Designing a minibinder against a Frankia DUF4162 domain-containing protein

The target, a DUF4162 domain-containing protein from an unclassified Frankia: MIARAIMHQPEVLFLDEPTTGLDPQSRLSVHDIITGLQTAGQTIMLITHDMAEADALADRIAIIDHGRLLTLDTPTRLKRSIRGGTVVTVTADGPDPAELAAALVANVPATRDARPLGGTVMLTVDDGQPVLPAVLAAADACHARLREVRVDPPSLESVFIQFTGKELRES

The starting binder, 66 residues long: PIKFENPEDILELANIFSEISSPDLSEKERLDKAEFIAERFGIDVEDVLPYSAPKYPILIVILRKR

Co-folded model of the target and the binder:
């Protein structure tokens, strides 16, 4: 399928789930071929249910459901567009985790949720906010010694679910 | 080979493909849309038809050189 399409050198190359059912090494080999075609100037339209594949390869992602185009944007913008998308995990010594959580809510703008969990506080923030200075300020305010601050961006799986209302599952 | 360089062309492609992927299309409607895509983008209709089967929900990844 891919070899036949390449020989034609089409204006748009359509690849329908080209790595489905492949082992990890074969998947990487196909991704290398696709990247090589892209670098050579080939426009490629890849259909996939694999969000990691989409994230690794895409310039733009279109989400389509029931014949309707729900969104078309870069992976970065899509991940930034969802509510409560960025998860910040703060581990600190010193105060009660509940006290740290309150300080984080007070000092980190656009916090959607903050939950103590063991020795950590997990908060969800809107995209586009610089969180580290505010986390440092919150730690100073409650005399916490920071051990770790981890910022996890949203996944494309979350984006897909938000737009379609459906989870993608391995079969 | 001609490449998509205009952002509007990418949106047009995504819209057209979303329509051909609809599960509600008759066979004739699907063939008509496939022929339009093939002519519009200078590709063989046989290269469009295998990829036009209905899927839901689907994720389309568009790759082009900037």
């Amino acid at each position: 399928m891919i070899a036949r399409a390449i020989m034609h050198q089409p204006e748009v190359l359509f690849l329908d789930e080209p790595t489905t059912g492949l082992d990890p090494q074969s998947r990487l080999s196909v991704h290398d071929i696709i990247t090589g075609l892209q670098t050579a100037g080939q426009t490629i339209m890849l259909i996939t249910h694999d969000m990691a594949e989409a994230d690794a390869l895409a310039d733009r992602i279109a989400i389509i459901d029931h014949g309707r185009l729900l969104t078309l944007d870069t992976p970065t913008r899509l991940k930034r567009s969802i509510r409560g998308g960025t998860v910040v995990t703060v581990t600190a010594d010193g105060p009660d985790p509940a006290e740290l959580a309150a300080a984080l809510v007070a000092n980190v703008p656009a916090t959607r949720d903050a939950r103590p969990l063991g020795g950590t506080v997990m908060l969800t923030v809107d995209d586009g906010q610089p969180v580290l200075p505010a986390v440092l300020a919150a730690a100073d305010a409650c005399h916490a010694r920071l051990r770790e601050v981890r910022v996890d961006p949203p996944s494309l799986e979350s984006v897909f679910i938000q737009f379609t209302g459906k989870e993608l599952r391995e079969s | 080979p001609i490449k998509f360089e205009n952002p509007e062309d990418i949106l047009e492609l995504a819209n057209i493909f979303s329509e051909i992927s609809s599960p509600d299309l008759s066979e004739k409607e699907r063939l008509d849309k496939a022929e339009f895509i093939a002519e519009r983008f200078g590709i063989d209709v046989e290269d469009v038809l295998p990829y036009s089967a209905p899927k839901y929900p689907i994720l389309i990844v568009i790759l082009r050189k900037r």

The site includes target strands carrying V12 to D16, T43 to T48 and D59 to D65, flanked by helix residues such as Q38, M51, A54, L57 and F160. Every structure and binding effect described here is predicted by computation, not measured. Each variant is made from the best design so far and compared with it. At first that is the starting binder, which has no reliable placement on the target.

Q: Is the variant with P23M in a binder loop and F41M in its second helix predicted to be the better binder?

A: No, it is predicted to be worse. Methionine replaces a rigid proline and an aromatic ring, which might loosen the binder's fold, but neither design settles on the target, so contacts offer no explanation.

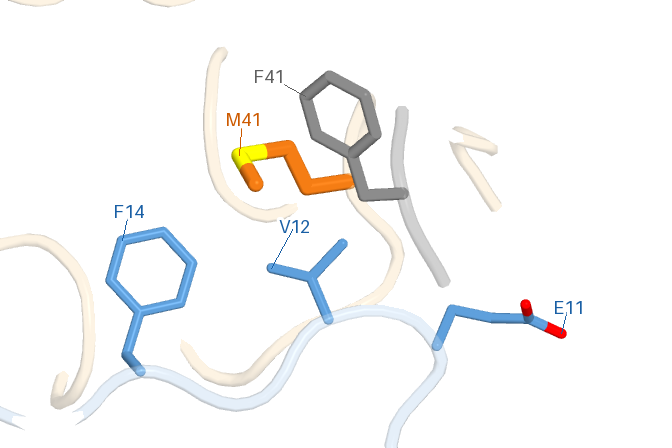
F41M near target E11, V12 and F14, with the old side chain in gray, the new one in orange and target residues in blue. These views use one predicted model apiece and draw its polar contacts as dashes; the text counts only contacts that most of the models share.

Q: Is there any predicted binding benefit from K65R, in the binder's tail?

A: No benefit, no harm. Arginine preserves lysine's positive charge, and the binder's placement stays uncertain. K65 is retained.

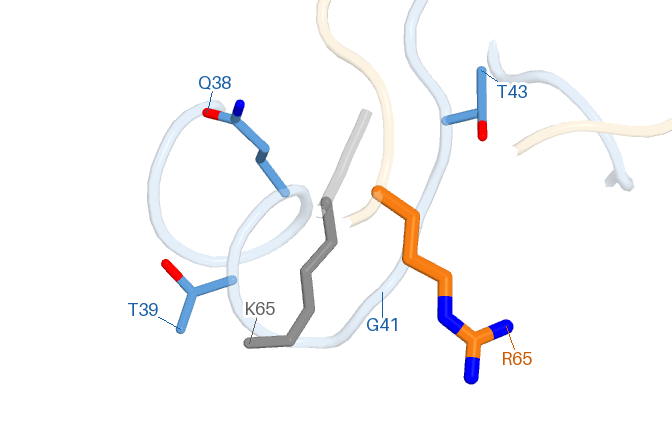
K65R with target Q38, T39, G41 and T43.

Q: What does K55N, in the loop before the binder's strand, do to the predicted strength of the complex?

A: Nothing notable. A long, charged side chain becomes short and neutral without producing a dependable pose, and the starting binder stays.

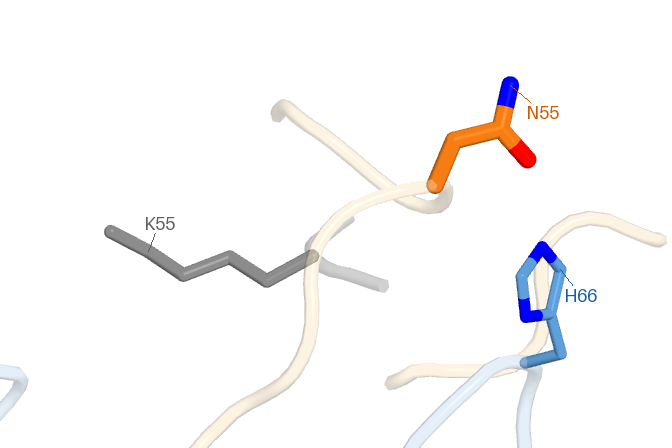
K55N near target H66, with the old binder laid onto the new pose.

Q: What's the predicted binding outcome of F4I and P23L in binder loops, with Y51E in its third helix?

A: A reduction. The variant loses aromatic rings and gains a negative charge, but with no trustworthy pose the cause cannot be traced.

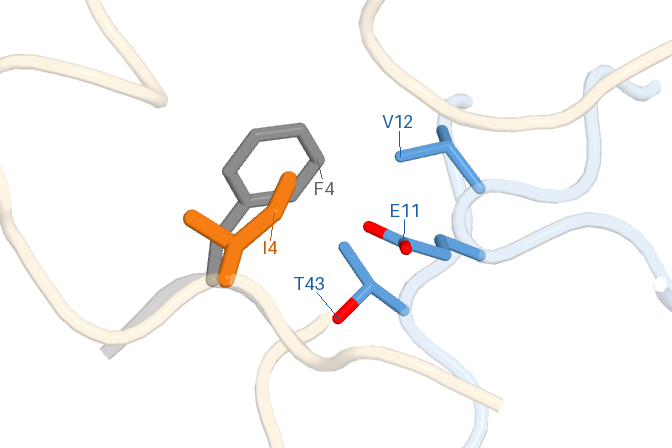
F4I with target E11, V12 and T43.

Q: Assume Y51F were introduced in the binder's third helix, with V61L and I62S in its strand. Is binding predicted to drop?

A: No, it is predicted to stay about level. The binder still lacks a clear placement, and opposing effects could be hidden within the group. The variant is set aside.

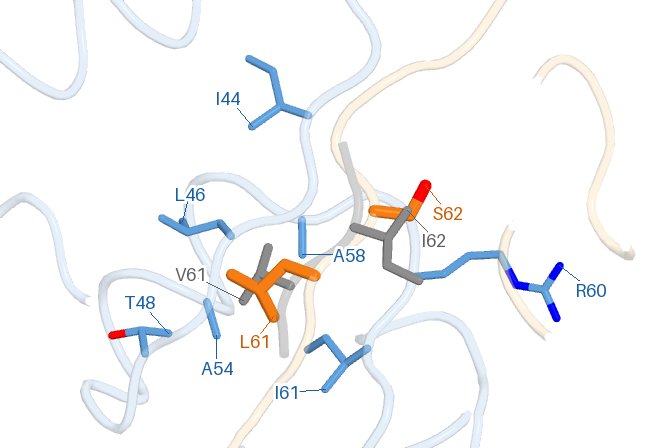
V61L and I62S with target I44, L46, A54, A58 and R60.

Q: Is the L59K variant, altered in the binder's strand, predicted to bind better?

A: No, it is predicted to bind worse. There are no dependable contacts to compare, but this lone replacement suggests that a hydrophobic side chain suits the position better than a charged one.

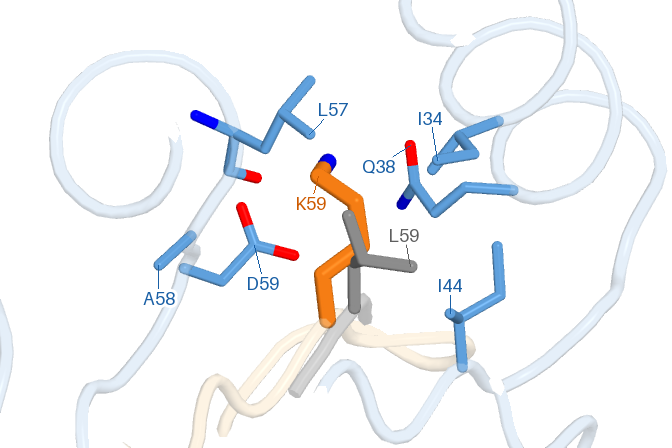
L59K near target I34, Q38, I44 and L57, with the old binder laid onto the new pose.

Q: Any predicted benefit from F41Y and V48R in the binder's second and third helices, plus P57T in its strand?

A: None, the combination is a liability. All three add polarity, but the pose remains unresolved and none can be singled out.

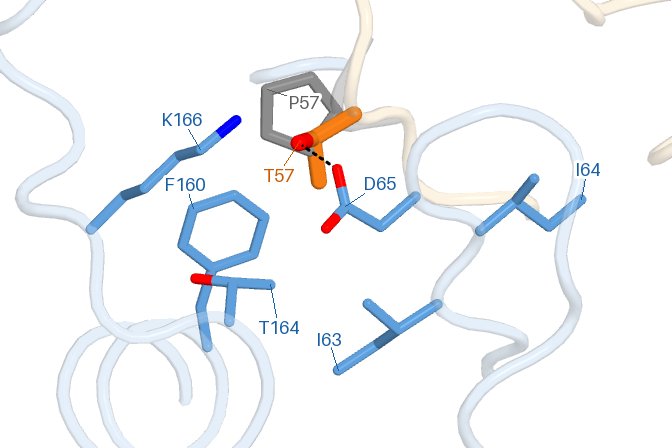
P57T with target I64, D65, F160 and T164.

Q: What do the binder's loop replacement K55F and strand replacements I60E and I62K do to the modelled strength of the complex?

A: They weaken it. Charges in place of isoleucines would make the strand harder to bury, although without a reliable pose that is only a guess.

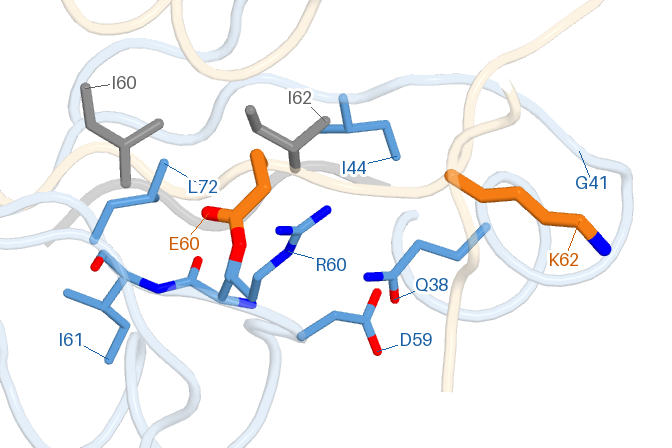
I60E and I62K near target I44, D59, R60 and I61, with the old binder laid onto the new pose.

Q: What's the predicted binding outcome of S18A in the binder's first helix together with Y51F in its third?

A: An improvement, and the binder now has a defined pose. Its A18 rests against target I64, R68 and L69, while its F51 meets target F14, L15 and I47. Each replacement removes a hydroxyl, plausibly making these largely hydrophobic contacts easier to form. Y51F appeared earlier in a group that brought no gain, and neither replacement is tested alone, so the credit goes to the pair. Both are carried forward.

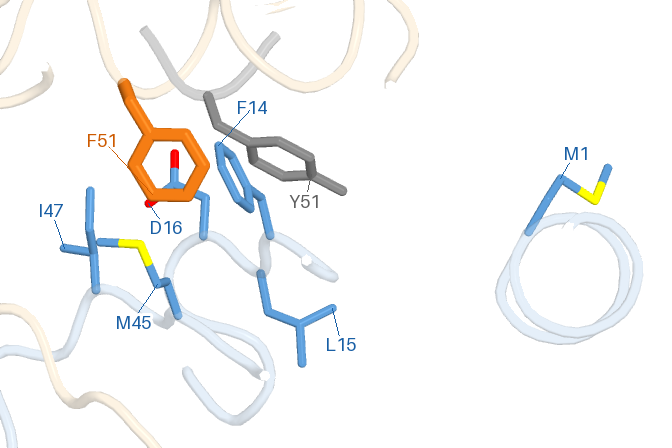
Y51F with target F14, L15, D16, M45 and I47.

Q: Assume I60M were introduced in the binder's strand. Is binding predicted to drop?

A: No, it is predicted to rise. The isoleucine touches target M45 and I64 and shares a backbone hydrogen bond with target A62. Methionine preserves all this and also lies against target I47 and A62, so its longer, flexible side chain probably fits this hydrophobic surface better. Farther away, binder K3 gains a salt bridge to target E11. M60 joins the best design so far.

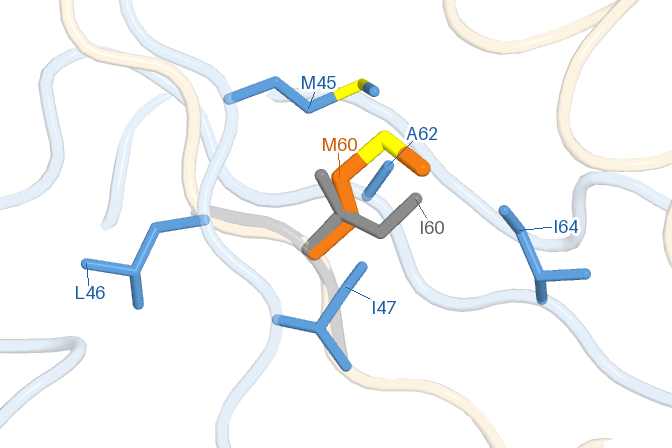
I60M with target M45, I47, A62 and I64.

Q: Is the variant with S22D in a binder loop and I58H in its strand predicted to be the better binder?

A: No, it is predicted to be worse. Binder residue 22 only grazes the target loop around G67 in either form. Binder I58, however, sits against target I47 and I64 and pairs its backbone with I64. Histidine gives these up and touches target F160 instead, making it the likelier cause, though it is not isolated.

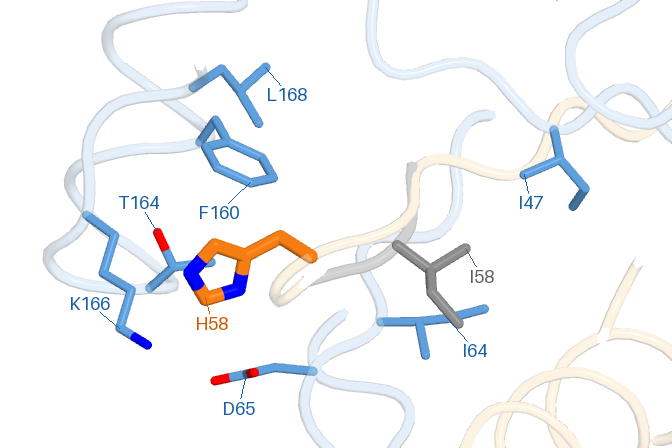
I58H with target I47, I64, D65 and F160.

Q: Any predicted binding benefit from L11K in the binder's first helix, with L59Q and I62V in its strand?

A: None, they are a large liability. Binder L59 nestles among target T48, M51, A54, I61 and F160. Glutamine holds on to the backbone bond to T48 but otherwise touches only M51. Binder V62 loses side-chain contact with target R60 and a backbone bond to target D59, while binder K11 still reaches target L72. The weakened strand contacts probably account for the fall, in line with the L59K result.

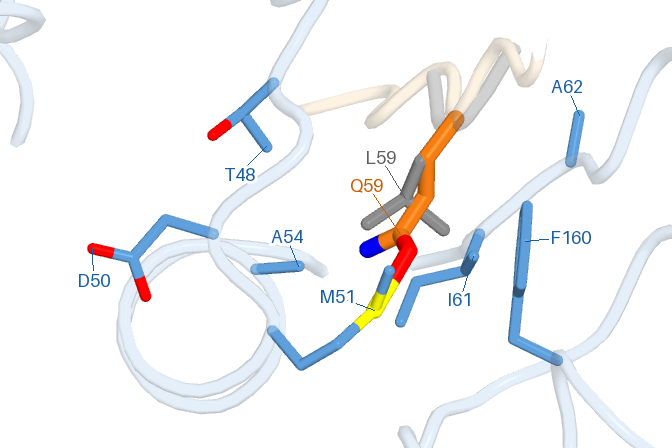
L59Q with target T48, M51, A54, I61 and F160.

Q: What do F4H near the binder's N-terminus and P57F and L59Y in its strand do to the predicted strength of the complex?

A: They weaken it, and the pose shifts. Binder Y59 leaves the leucine's pocket for the target M45, I47, A62 and I64 surface that binder M60 had occupied. Binder F57 pairs with target I64, and binder I58 with target T48. The strand appears to slip by one residue, perhaps to accommodate the bulky rings. Binder H4 also loses the phenylalanine's contact with target V12.

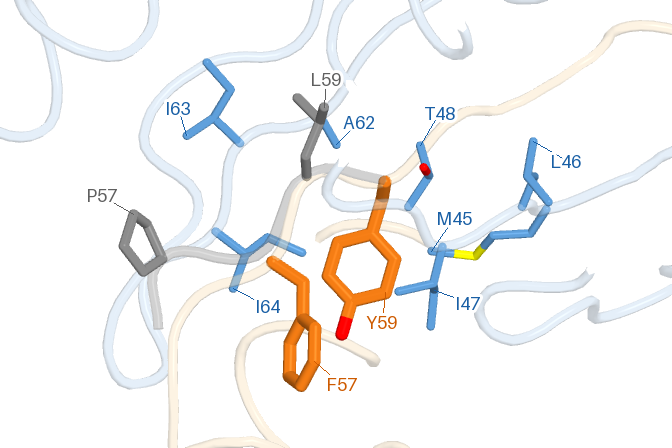
L59Y and P57F with target M45, I47, T48, A62 and I64.

Q: What's the predicted binding outcome of the binder loop replacements K3A and D44F?

A: A reduction. Binder K3 forms a salt bridge with target E11, and binder D44 with target R4. Alanine makes no lasting contact, and phenylalanine leans on target H8 instead. Binder E46 takes up a bridge to R4, but that apparently does not make up for the lost charge pairs.

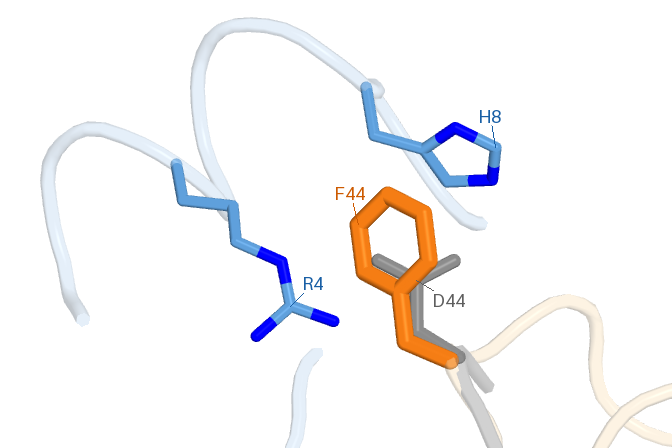
D44F with target R4 and H8.

Q: Assume L13F were introduced in the binder's first helix, P57S in its strand and K65P in its tail. Is binding predicted to drop?

A: No, it is predicted to rise. Binder F13 stays against target M45 and trades target V12 for F14, an aromatic neighbour. Binder S57 exchanges proline's packing against target D65, F160 and T164 for a hydrogen bond to D65. Binder P65 lies along target G41, Q42 and T43, giving up lysine's backbone hydrogen bond to T43. Binder K3 now bonds to T43 and loses its bridge to target E11. The gain belongs to the three replacements jointly, and all are carried forward.

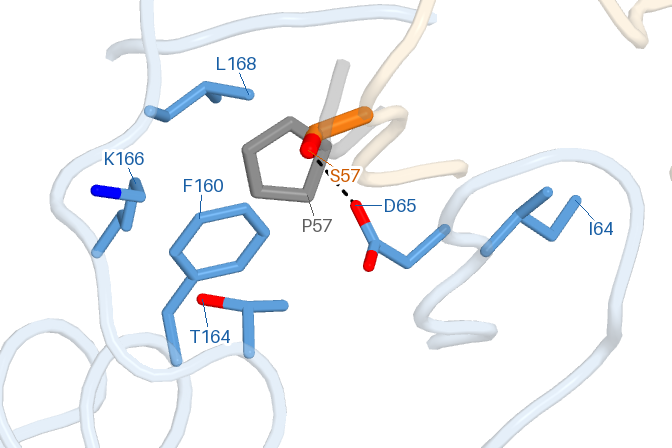
P57S with target I64, D65, F160 and T164.

Q: Is the variant with Y56G just before the binder's strand, and I58H and L63I within it, predicted to bind better?

A: No, it is predicted to bind worse. Glycine retains the backbone bond to target H66 but loses tyrosine's side-chain contact with it, and may loosen the loop. Binder H58 keeps the isoleucine's partners this time, and binder I63 still meets target Q38, I44 and L57. The lost ring or a polar histidine against hydrophobic residues could each contribute.

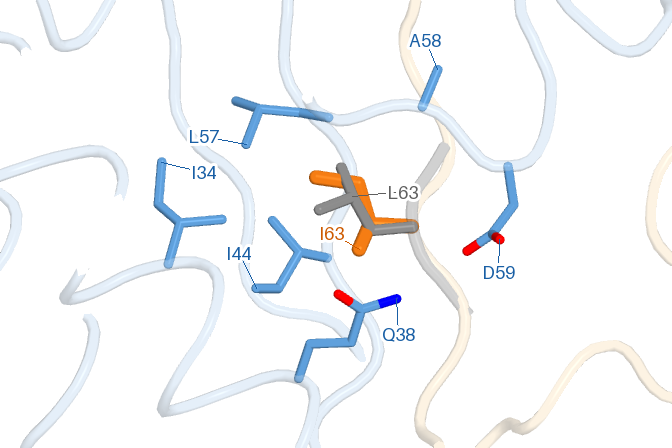
L63I with target I34, Q38, I44 and L57.

Q: Any predicted binding benefit from I62L in the binder's strand?

A: None, it is a liability. Both side chains touch target M45 and R60, with the same backbone bonds to target D59 and R60, so the local contacts do not explain the loss. Isoleucine's branching close to the backbone favors strands and may help, though the earlier group containing I62V shows no sign that branching is enough.

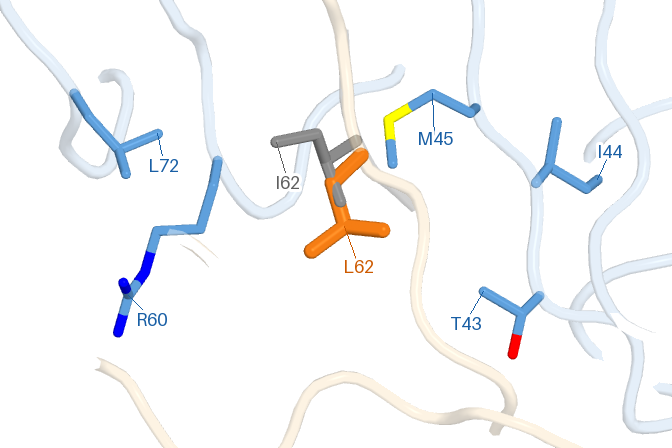
I62L with target T43, M45 and R60.

Q: What does V61A, in the binder's strand, do to the predicted strength of the complex?

A: It weakens it. Valine fits among target L46, A54, L57 and A58. Alanine keeps the backbone bond to L46 but no longer reaches L57, probably leaving the pocket underfilled, and it is also a poorer strand former. V61 stays.

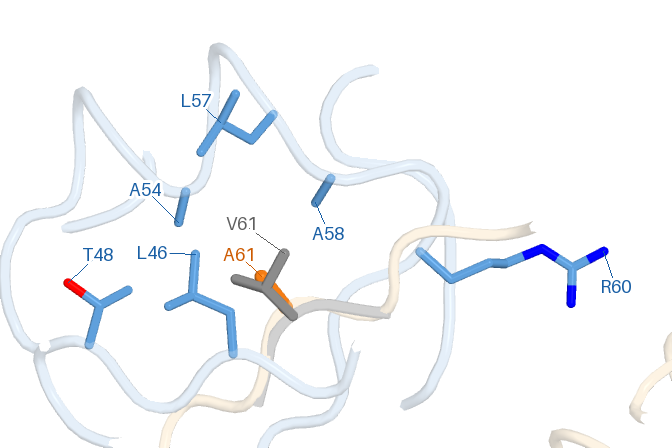
V61A with target L46, A54, L57 and A58.

The best design overall carries L13F, S18A, Y51F, P57S, I60M and K65P. It is predicted to bind far better than the starting binder, with a confidently modelled interface.

Its sequence: PIKFENPEDILEFANIFAEISSPDLSEKERLDKAEFIAERFGIDVEDVLPFSAPKYSILMVILRPR

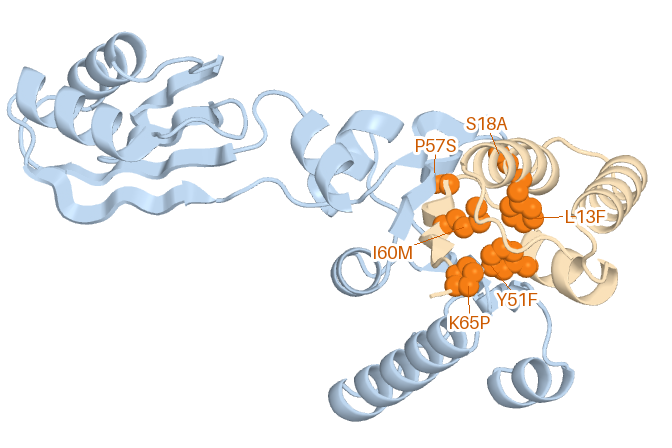
The whole final complex, with the target in pale blue, the binder in pale orange and side chains that differ from the start as orange spheres.

For this target, the predictions favor a hydrophobic binder strand, residues 58 to 63, whose backbone pairs with target I44, L46 and T48 on one side and D59, R60, A62 and I64 on the other. Binder L59, V61 and L63 face the target helices, reaching M51 and F160, A54 and L57, and Q38 and L57, respectively. Binder I58, M60 and I62 alternate with them. Single replacements support leucine over lysine at 59, methionine over isoleucine at 60, valine over alanine at 61 and isoleucine over leucine at 62.

Around the strand, the predictions favor aromatic binder residues F4, F13, F17 and F51 over the target's V12, F14, M45 and I47 surface, and a small A18 near target I64 and L69. Polar partners belong at the rim, where binder D47, K55, S57 and R66 meet target R4, D16, D65 and D59, respectively. These features are supported by grouped replacements or modelled contacts alone.

The predictions argue against charged or polar side chains at binder positions 58 to 60 and against shrinking V61. Less certainly, they disfavor bulky rings at 57 and 59, removing the Y56 ring and stripping charge pairs from the rim.